# Editing a minibinder against a spider ribonuclease H

The target is ribonuclease H from Araneidae, possibly a single domain of it.

Target sequence: MALQLINEIPGVDIQIYTDGSKNEENQSGSGIYIKTPREVRKIKLRNPDNCSVFRSELLAIEAGLEAILNENNYGAVWILSDSRSSIQHLKDWNNVGDRTSISILKLLRHIGVDHKVHLQWIPSHVDIYGNEVADNLAKQGTAEPLCSTPSLTFDEIYSIRKNKDVEGPSIP

Starting binder: MSEEEKKLEKILDKILDKILEYFKENGKKPEDLKDKVQLNIMEIEFDDGKKEKYLRPFIVDKDDDILTFPVKLN

This is the structural model for those sequences.
């Protein structure tokens, strides 16, 4: 049944498979597999430590929608998740209060101006290729190092604007 | 300082604008942040092998609410 549903999705539609993962060290990741009419995209992301799998699933959905914002010439968008709780949470939009869900709903509203949007639950572990890729990307995301870009305090980020004010126009 | 990385400075300035907007909209202050801002790399891999890299900050407040958004590195 689920494989038949996926096989019936029009080739002009965008498919976004998402998954969240947390390993035994409490490191969290998100994986996104996107199939557009023209290409495939794979996204892996390390999330903040202590993110629940539910939060990592929502972050995956947000990142997937963000990744297609500049796409054109496609039919509908399908969000395909094996997290029934995440799908139901977003469908119950009047009761969402977290920023990630609100951001997702704003993205869906924006995309929904010109494109039909589907929030579709799919079963896990039944050989749906896009879901398997998203699962693997989420697990890879948990292992992504944080060290390539340092963590910064608010004061450190704010200091850039102070330096910008000092380095203002010096030509006159 | 005036490093040769004006691109990084512009990126961090964009991040600051987003954080300040978040504070204003939610009545928050720097003291409300749970930890340092994590600046992770998000990579999009295309089927032709090309990759695009984004800086993706994660701003987590003490209520465990998360602000995040991608900023293109190139």

Every structure here, and every gain, loss or tie, is a computed estimate rather than a measurement.

## Step 1

What does L39F, in the binder's first strand, do?

The variant is expected to be a much weaker binder, so the starting design remains the running best. Leu39 rests against target Thr149, whereas Phe39 meets Leu152, Thr153 and Ile157. Binder Phe58 also loses target Leu45, suggesting that the bulkier ring disturbs the surrounding fit.

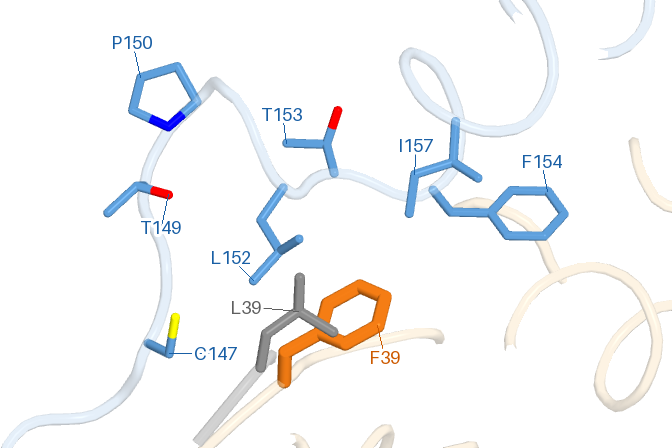
L39F near target Thr149, Leu152, Thr153 and Ile157, with the old side chain gray, the new one orange and target residues blue. The close-ups each come from a single predicted structure, whose polar contacts are dashed; the discussion ignores those that don't recur across predictions.

## Step 2

How do L16M and F23W in the helix fare with I44V in the first strand?

Predicted binding is about the same, and the edits are dropped. Met16 keeps target Phe154, Tyr158 and Arg161 but loses Ile157. Trp23 gives up target Phe154, and Val44 keeps Ile43 but not Arg41. New contacts, including a hydrogen bond from binder Tyr22 to target Arg99, may compensate.

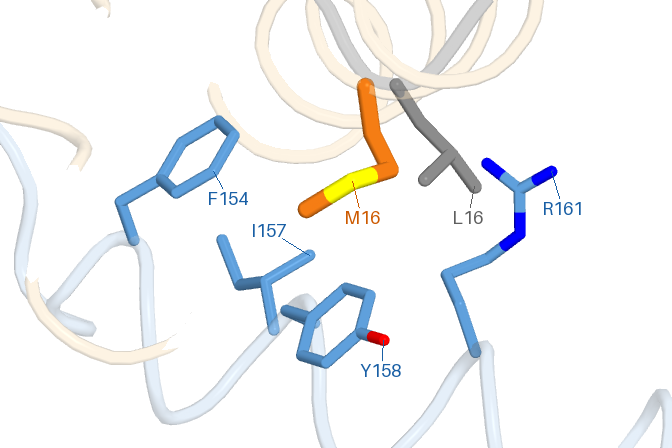
L16M with target Phe154, Ile157, Tyr158 and Arg161.

## Step 3

What follows from F69N in the third strand?

By the model, this design is far less likely to bind, and it is discarded. Phe69 only grazes target Glu66, and Asn69 has no lasting contact. Binder Asp64 and Asp65 lose hydrogen bonds to target Arg55 and Arg99, though others form along the first strand. The ring may support the binder's own fold.

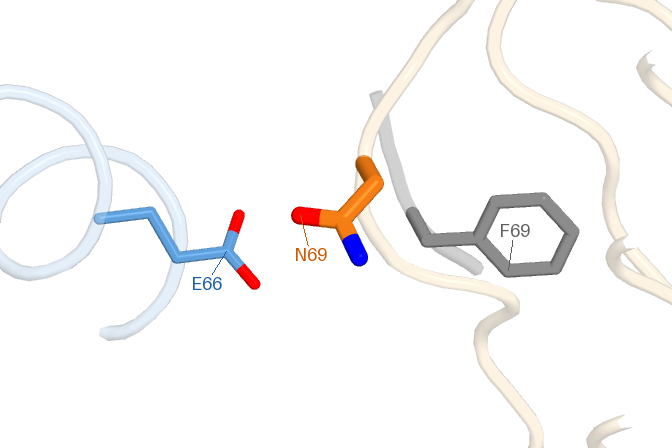
F69N beside target Glu66.

## Step 4

Does E43F, in the first strand, change the prediction?

Expected binding hardly moves, so Glu43 stays. The glutamate skims target residues 42 to 44, while Phe43 lies against Lys44 and Glu144 and forms a backbone hydrogen bond with Lys44. Extra contact need not bring a predicted gain.

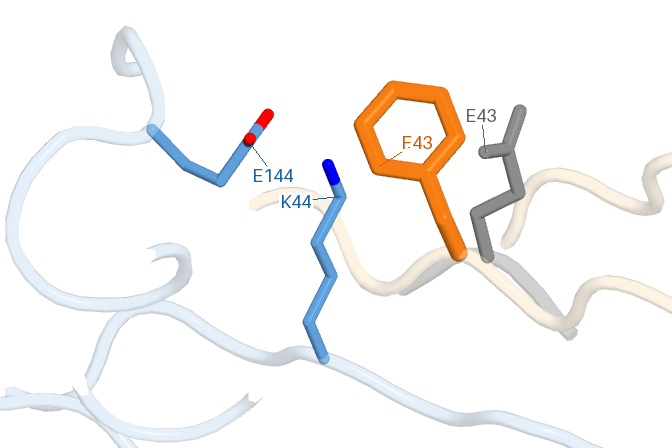
E43F with target Lys44 and Glu144.

## Step 5

What happens with I66Y in the third strand?

The result is expected to be a stronger binder and becomes the running best. Ile66 touches target Arg55 and Leu59. Tyr66 keeps Arg55, trades Leu59 for Pro48 and Cys51, and hydrogen-bonds through its backbone to Thr100. Binder Asp64 also gains bonds to target Ser52. The larger ring plausibly spans this patch better.

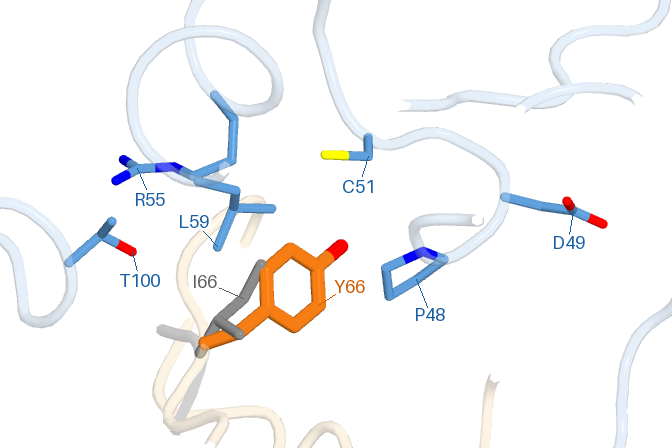
I66Y among target Pro48, Cys51, Arg55, Leu59 and Thr100.

## Step 6

How does the running best respond to V37P, I44H and Y66I?

It becomes more likely to bind, by the model, and all three edits carry forward. In the loop, Pro37 lacks the amide hydrogen of valine and gives up a backbone bond with target Leu152, settling against Phe154 instead of Ile157. His44 keeps target Ile43, adds Ala67 and hydrogen-bonds to Arg41, which an isoleucine side chain cannot do. Ile66 returns to target Arg55 and Leu59. No single edit can be credited.

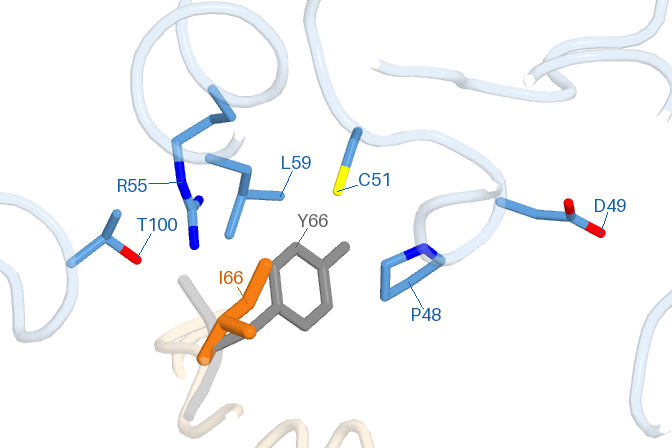
Y66I among target Pro48, Cys51, Arg55, Leu59 and Thr100.

## Step 7

What comes of Q38E, H44V and D47S, in and just after the first strand?

A much weaker binder is expected, so the step 6 design stands. Val44 retains only target Ile43, losing Arg41 and Ala67. Glu38 loses a faint contact with target Leu146, while Ser47 preserves the backbone pairing with Val40. Losing the histidine's hydrogen bond is a plausible cause, but is not isolated.

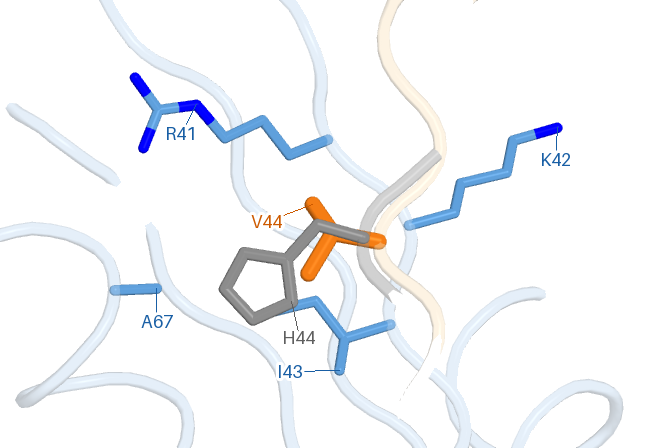
H44V with target Arg41, Ile43 and Ala67.

## Step 8

Does T68S, in the third strand, matter?

The design is about as likely to bind, by the model, and Thr68 stays. Threonine only brushes target Leu59 and Glu62, and serine does not hold either, so the missing methyl group probably contributes little.

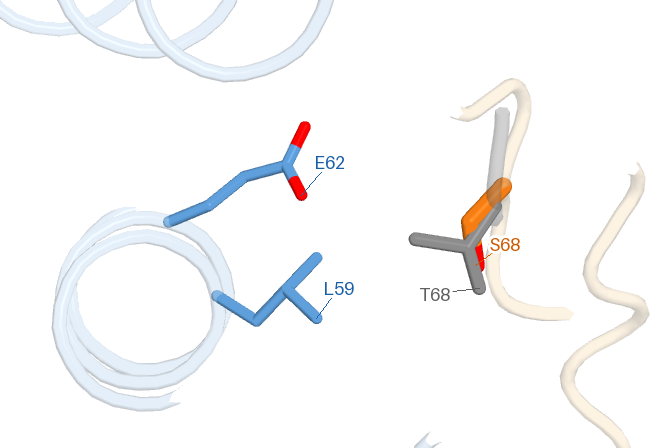
T68S near target Leu59 and Glu62.

## Step 9

What is the effect of Y54F in the second strand?

Predicted binding is essentially unchanged, and the edit is not kept. Neither ring engages the target consistently, so the hydroxyl seems dispensable. Binder His44 loses target Ala67 without evident cost.

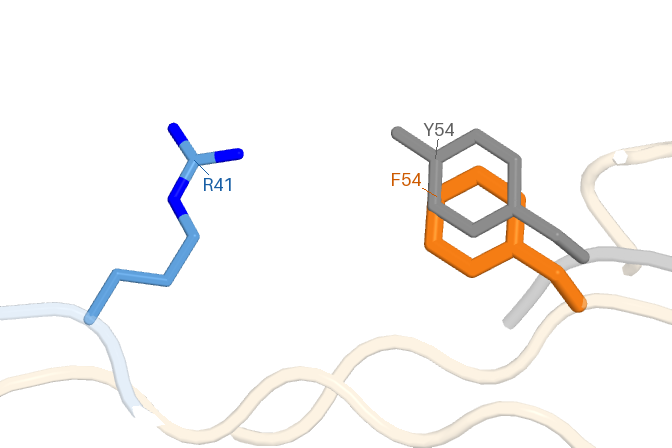
Y54F near target Arg41.

## Step 10

How do L55M, F58Q and I66Q, in the second and third strands, turn out?

They make the design far less likely to bind, by the model, and are dropped. Phe58 covers target Leu45, Pro48 and Leu59, but Gln58 keeps only Pro48. Gln66 merely grazes Arg55 and Leu59, and position 55 of the binder stays off the interface. Polar amides probably suit this greasy patch poorly. Binder His44 also loses its bond to target Arg41.

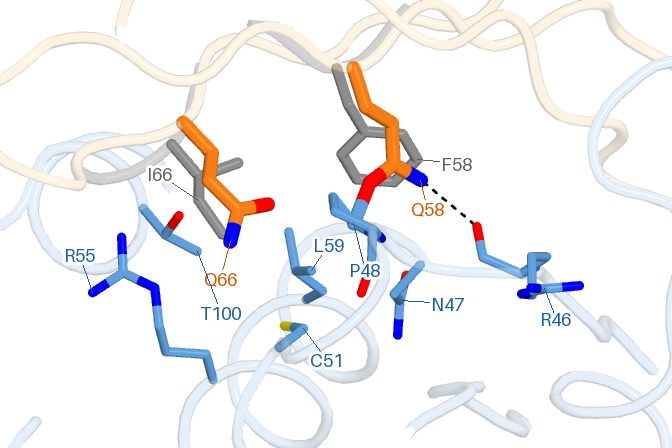
F58Q and I66Q with target Pro48, Arg55 and Leu59.

## Step 11

What do K18I, L39F and D61F do together?

This combination is expected to be a stronger binder and is the new running best. Leu39 now only skirts target Cys147 and Leu152, whereas Phe39 forms a backbone hydrogen bond with Cys147 and leans on Ser148. Neither helix position 18 nor strand position 61 contacts the target steadily, before or after. L39F alone was costly in step 1, so its effect may depend on the background, now including Pro37, or its companions may supply the gain.

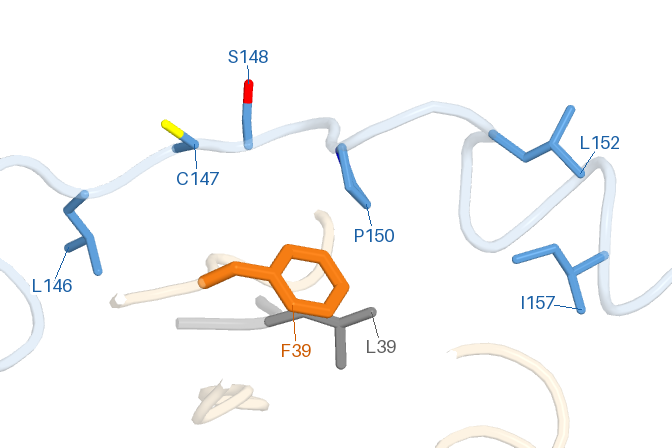
L39F with target Cys147, Ser148 and Leu152.

## Step 12

Where do the strand edits E45L, D64E and I66L lead?

The model rates this variant far less likely to bind, and it is set aside. Leu45 keeps the backbone pairing with target Lys42, and Glu64, like Asp64, only brushes Arg55. Leu66 keeps target Arg55 and adds Leu59 but loses the backbone bond to Arg99. Binder Lys36 also loses its salt bridge to target Asp155. These modest shifts do not fully explain the drop.

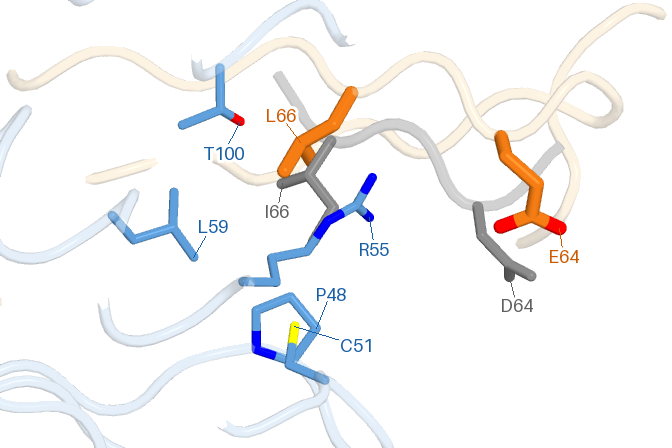
I66L and D64E near target Arg55, Leu59 and Thr100.

## Step 13

What about D17Y in the helix, with P37I and Q38I?

The variant is expected to bind about equally well and is not adopted. Tyr17 forfeits the salt bridge to target Arg161. Ile37 keeps Phe154, adds Ile157 and restores the backbone bond with Leu152, while Ile38 moves from Leu146 to Pro48. Binder Phe39 loses its bond with target Cys147. Gains and losses appear to cancel.

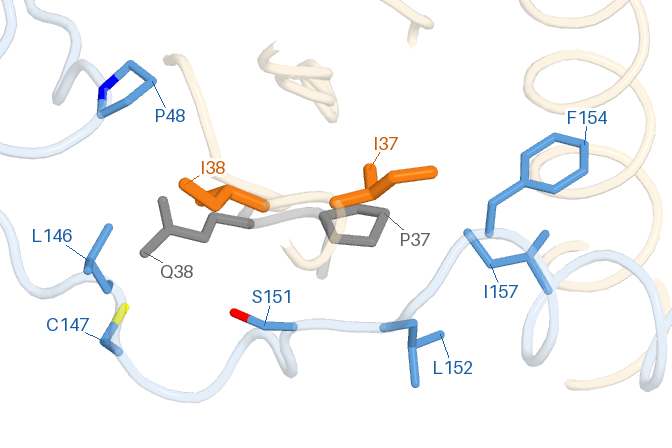
P37I and Q38I with target Pro48, Leu146, Leu152, Phe154 and Ile157.

## Step 14

How does the design take L8M, K36E and P70R?

It is expected to be a far weaker binder, so the step 11 design holds. Reversing the charge at loop position 36 removes the salt bridge to target Asp155, though Glu36 finds Thr153 and the backbone of Phe154. Arg70 adds a bond to the backbone of target Glu66, but binder Arg56 loses its salt bridge there. Position 8 stays clear of the target. The lost charge pairs may be responsible.

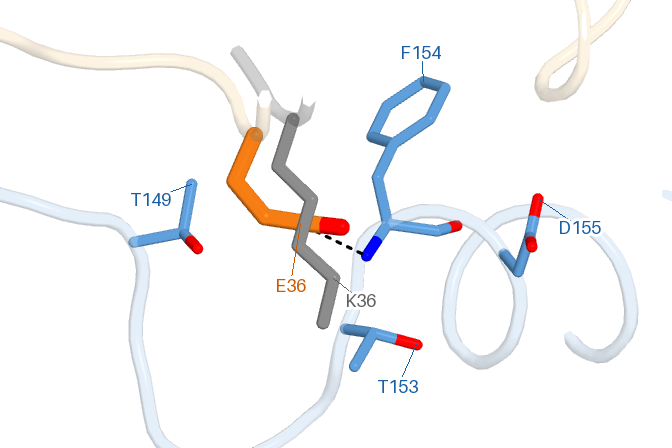
K36E with target Thr153, Phe154 and Asp155.

## Step 15

What results from L33R in the loop, with F39L and E43A?

Binding is much less likely, by the model, and none is kept. The binder shifts on the target. Leu39 meets target Ile157 instead of Cys147 and Ser148, Arg33 loses leucine's light touch on Phe154, and Ala43 only grazes Cys147. Binder Asn40 also lets go of target Arg46, suggesting a disturbed first strand.

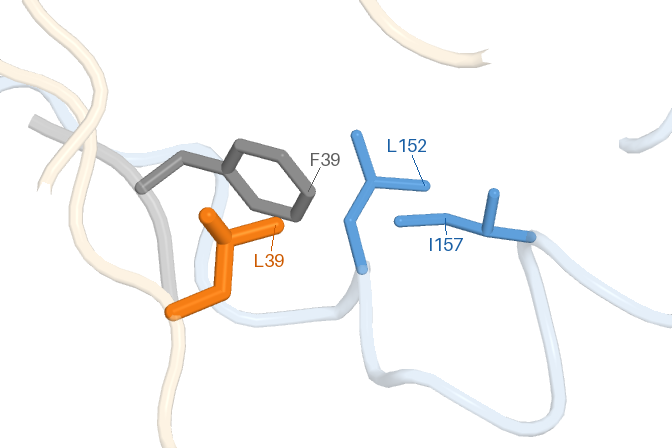
F39L with target Leu152 and Ile157, the old binder overlaid on the new pose.

## Step 16

How do D17E, E43S and D65A compare with the running best?

They are expected to give a much weaker binder and are dropped. The longer Glu17 loses the salt bridge to target Arg161, while Ser43 remains marginal. Ala65 removes a like-charge approach to target Asp98, but also the close contact and hydrogen bond with Arg99. Since step 13 tolerates losing the Arg161 bridge, position 65 is a reasonable but unproven suspect.

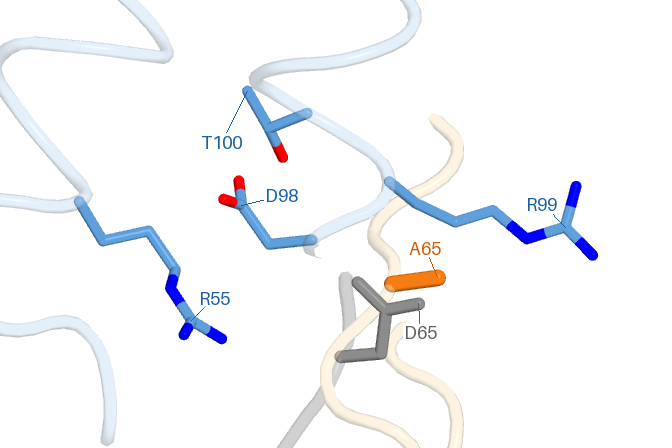
D65A with target Asp98 and Arg99.

## What the target wants

The overall best is the step 11 design, carrying K18I, V37P, L39F, I44H and D61F. It is expected to be a much stronger binder than the start, with a confidently predicted interface.

Final binder: MSEEEKKLEKILDKILDIILEYFKENGKKPEDLKDKPQFNIMEHEFDDGKKEKYLRPFIVFKDDDILTFPVKLN

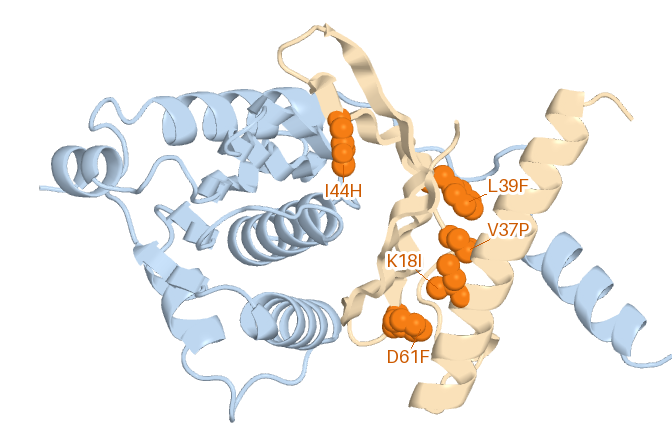
The final complex, with the target pale blue, the binder pale orange and side chains that differ from the start as orange spheres.

The predictions favor a hydrophobic helix face, with binder Leu16, Ile19 and Leu20 against the target patch of Phe154, Ile157 and Tyr158. They also favor an extended edge whose backbone pairs with the target, through binder Phe39 to Cys147, Glu45 to Lys42 and Asp47 to Val40. Beside it, binder His44 offers both a ring and a hydrogen bond to target Arg41.

Binder positions 58 and 66 appear to want substantial nonpolar or aromatic side chains near target Pro48 and Arg55, and Tyr66 is the only edit to improve the prediction alone. Binder Lys36 and Arg56 complement target Asp155 and Glu66, while Asp65 holds target Arg99.

The predictions argue against asparagine at binder position 69 and against assuming that Phe39 suits every background. Less certainly, because the edits come in groups, they disfavor glutamine at 58 and 66, an acid at 36, alanine at 65 and exchanging His44 for valine.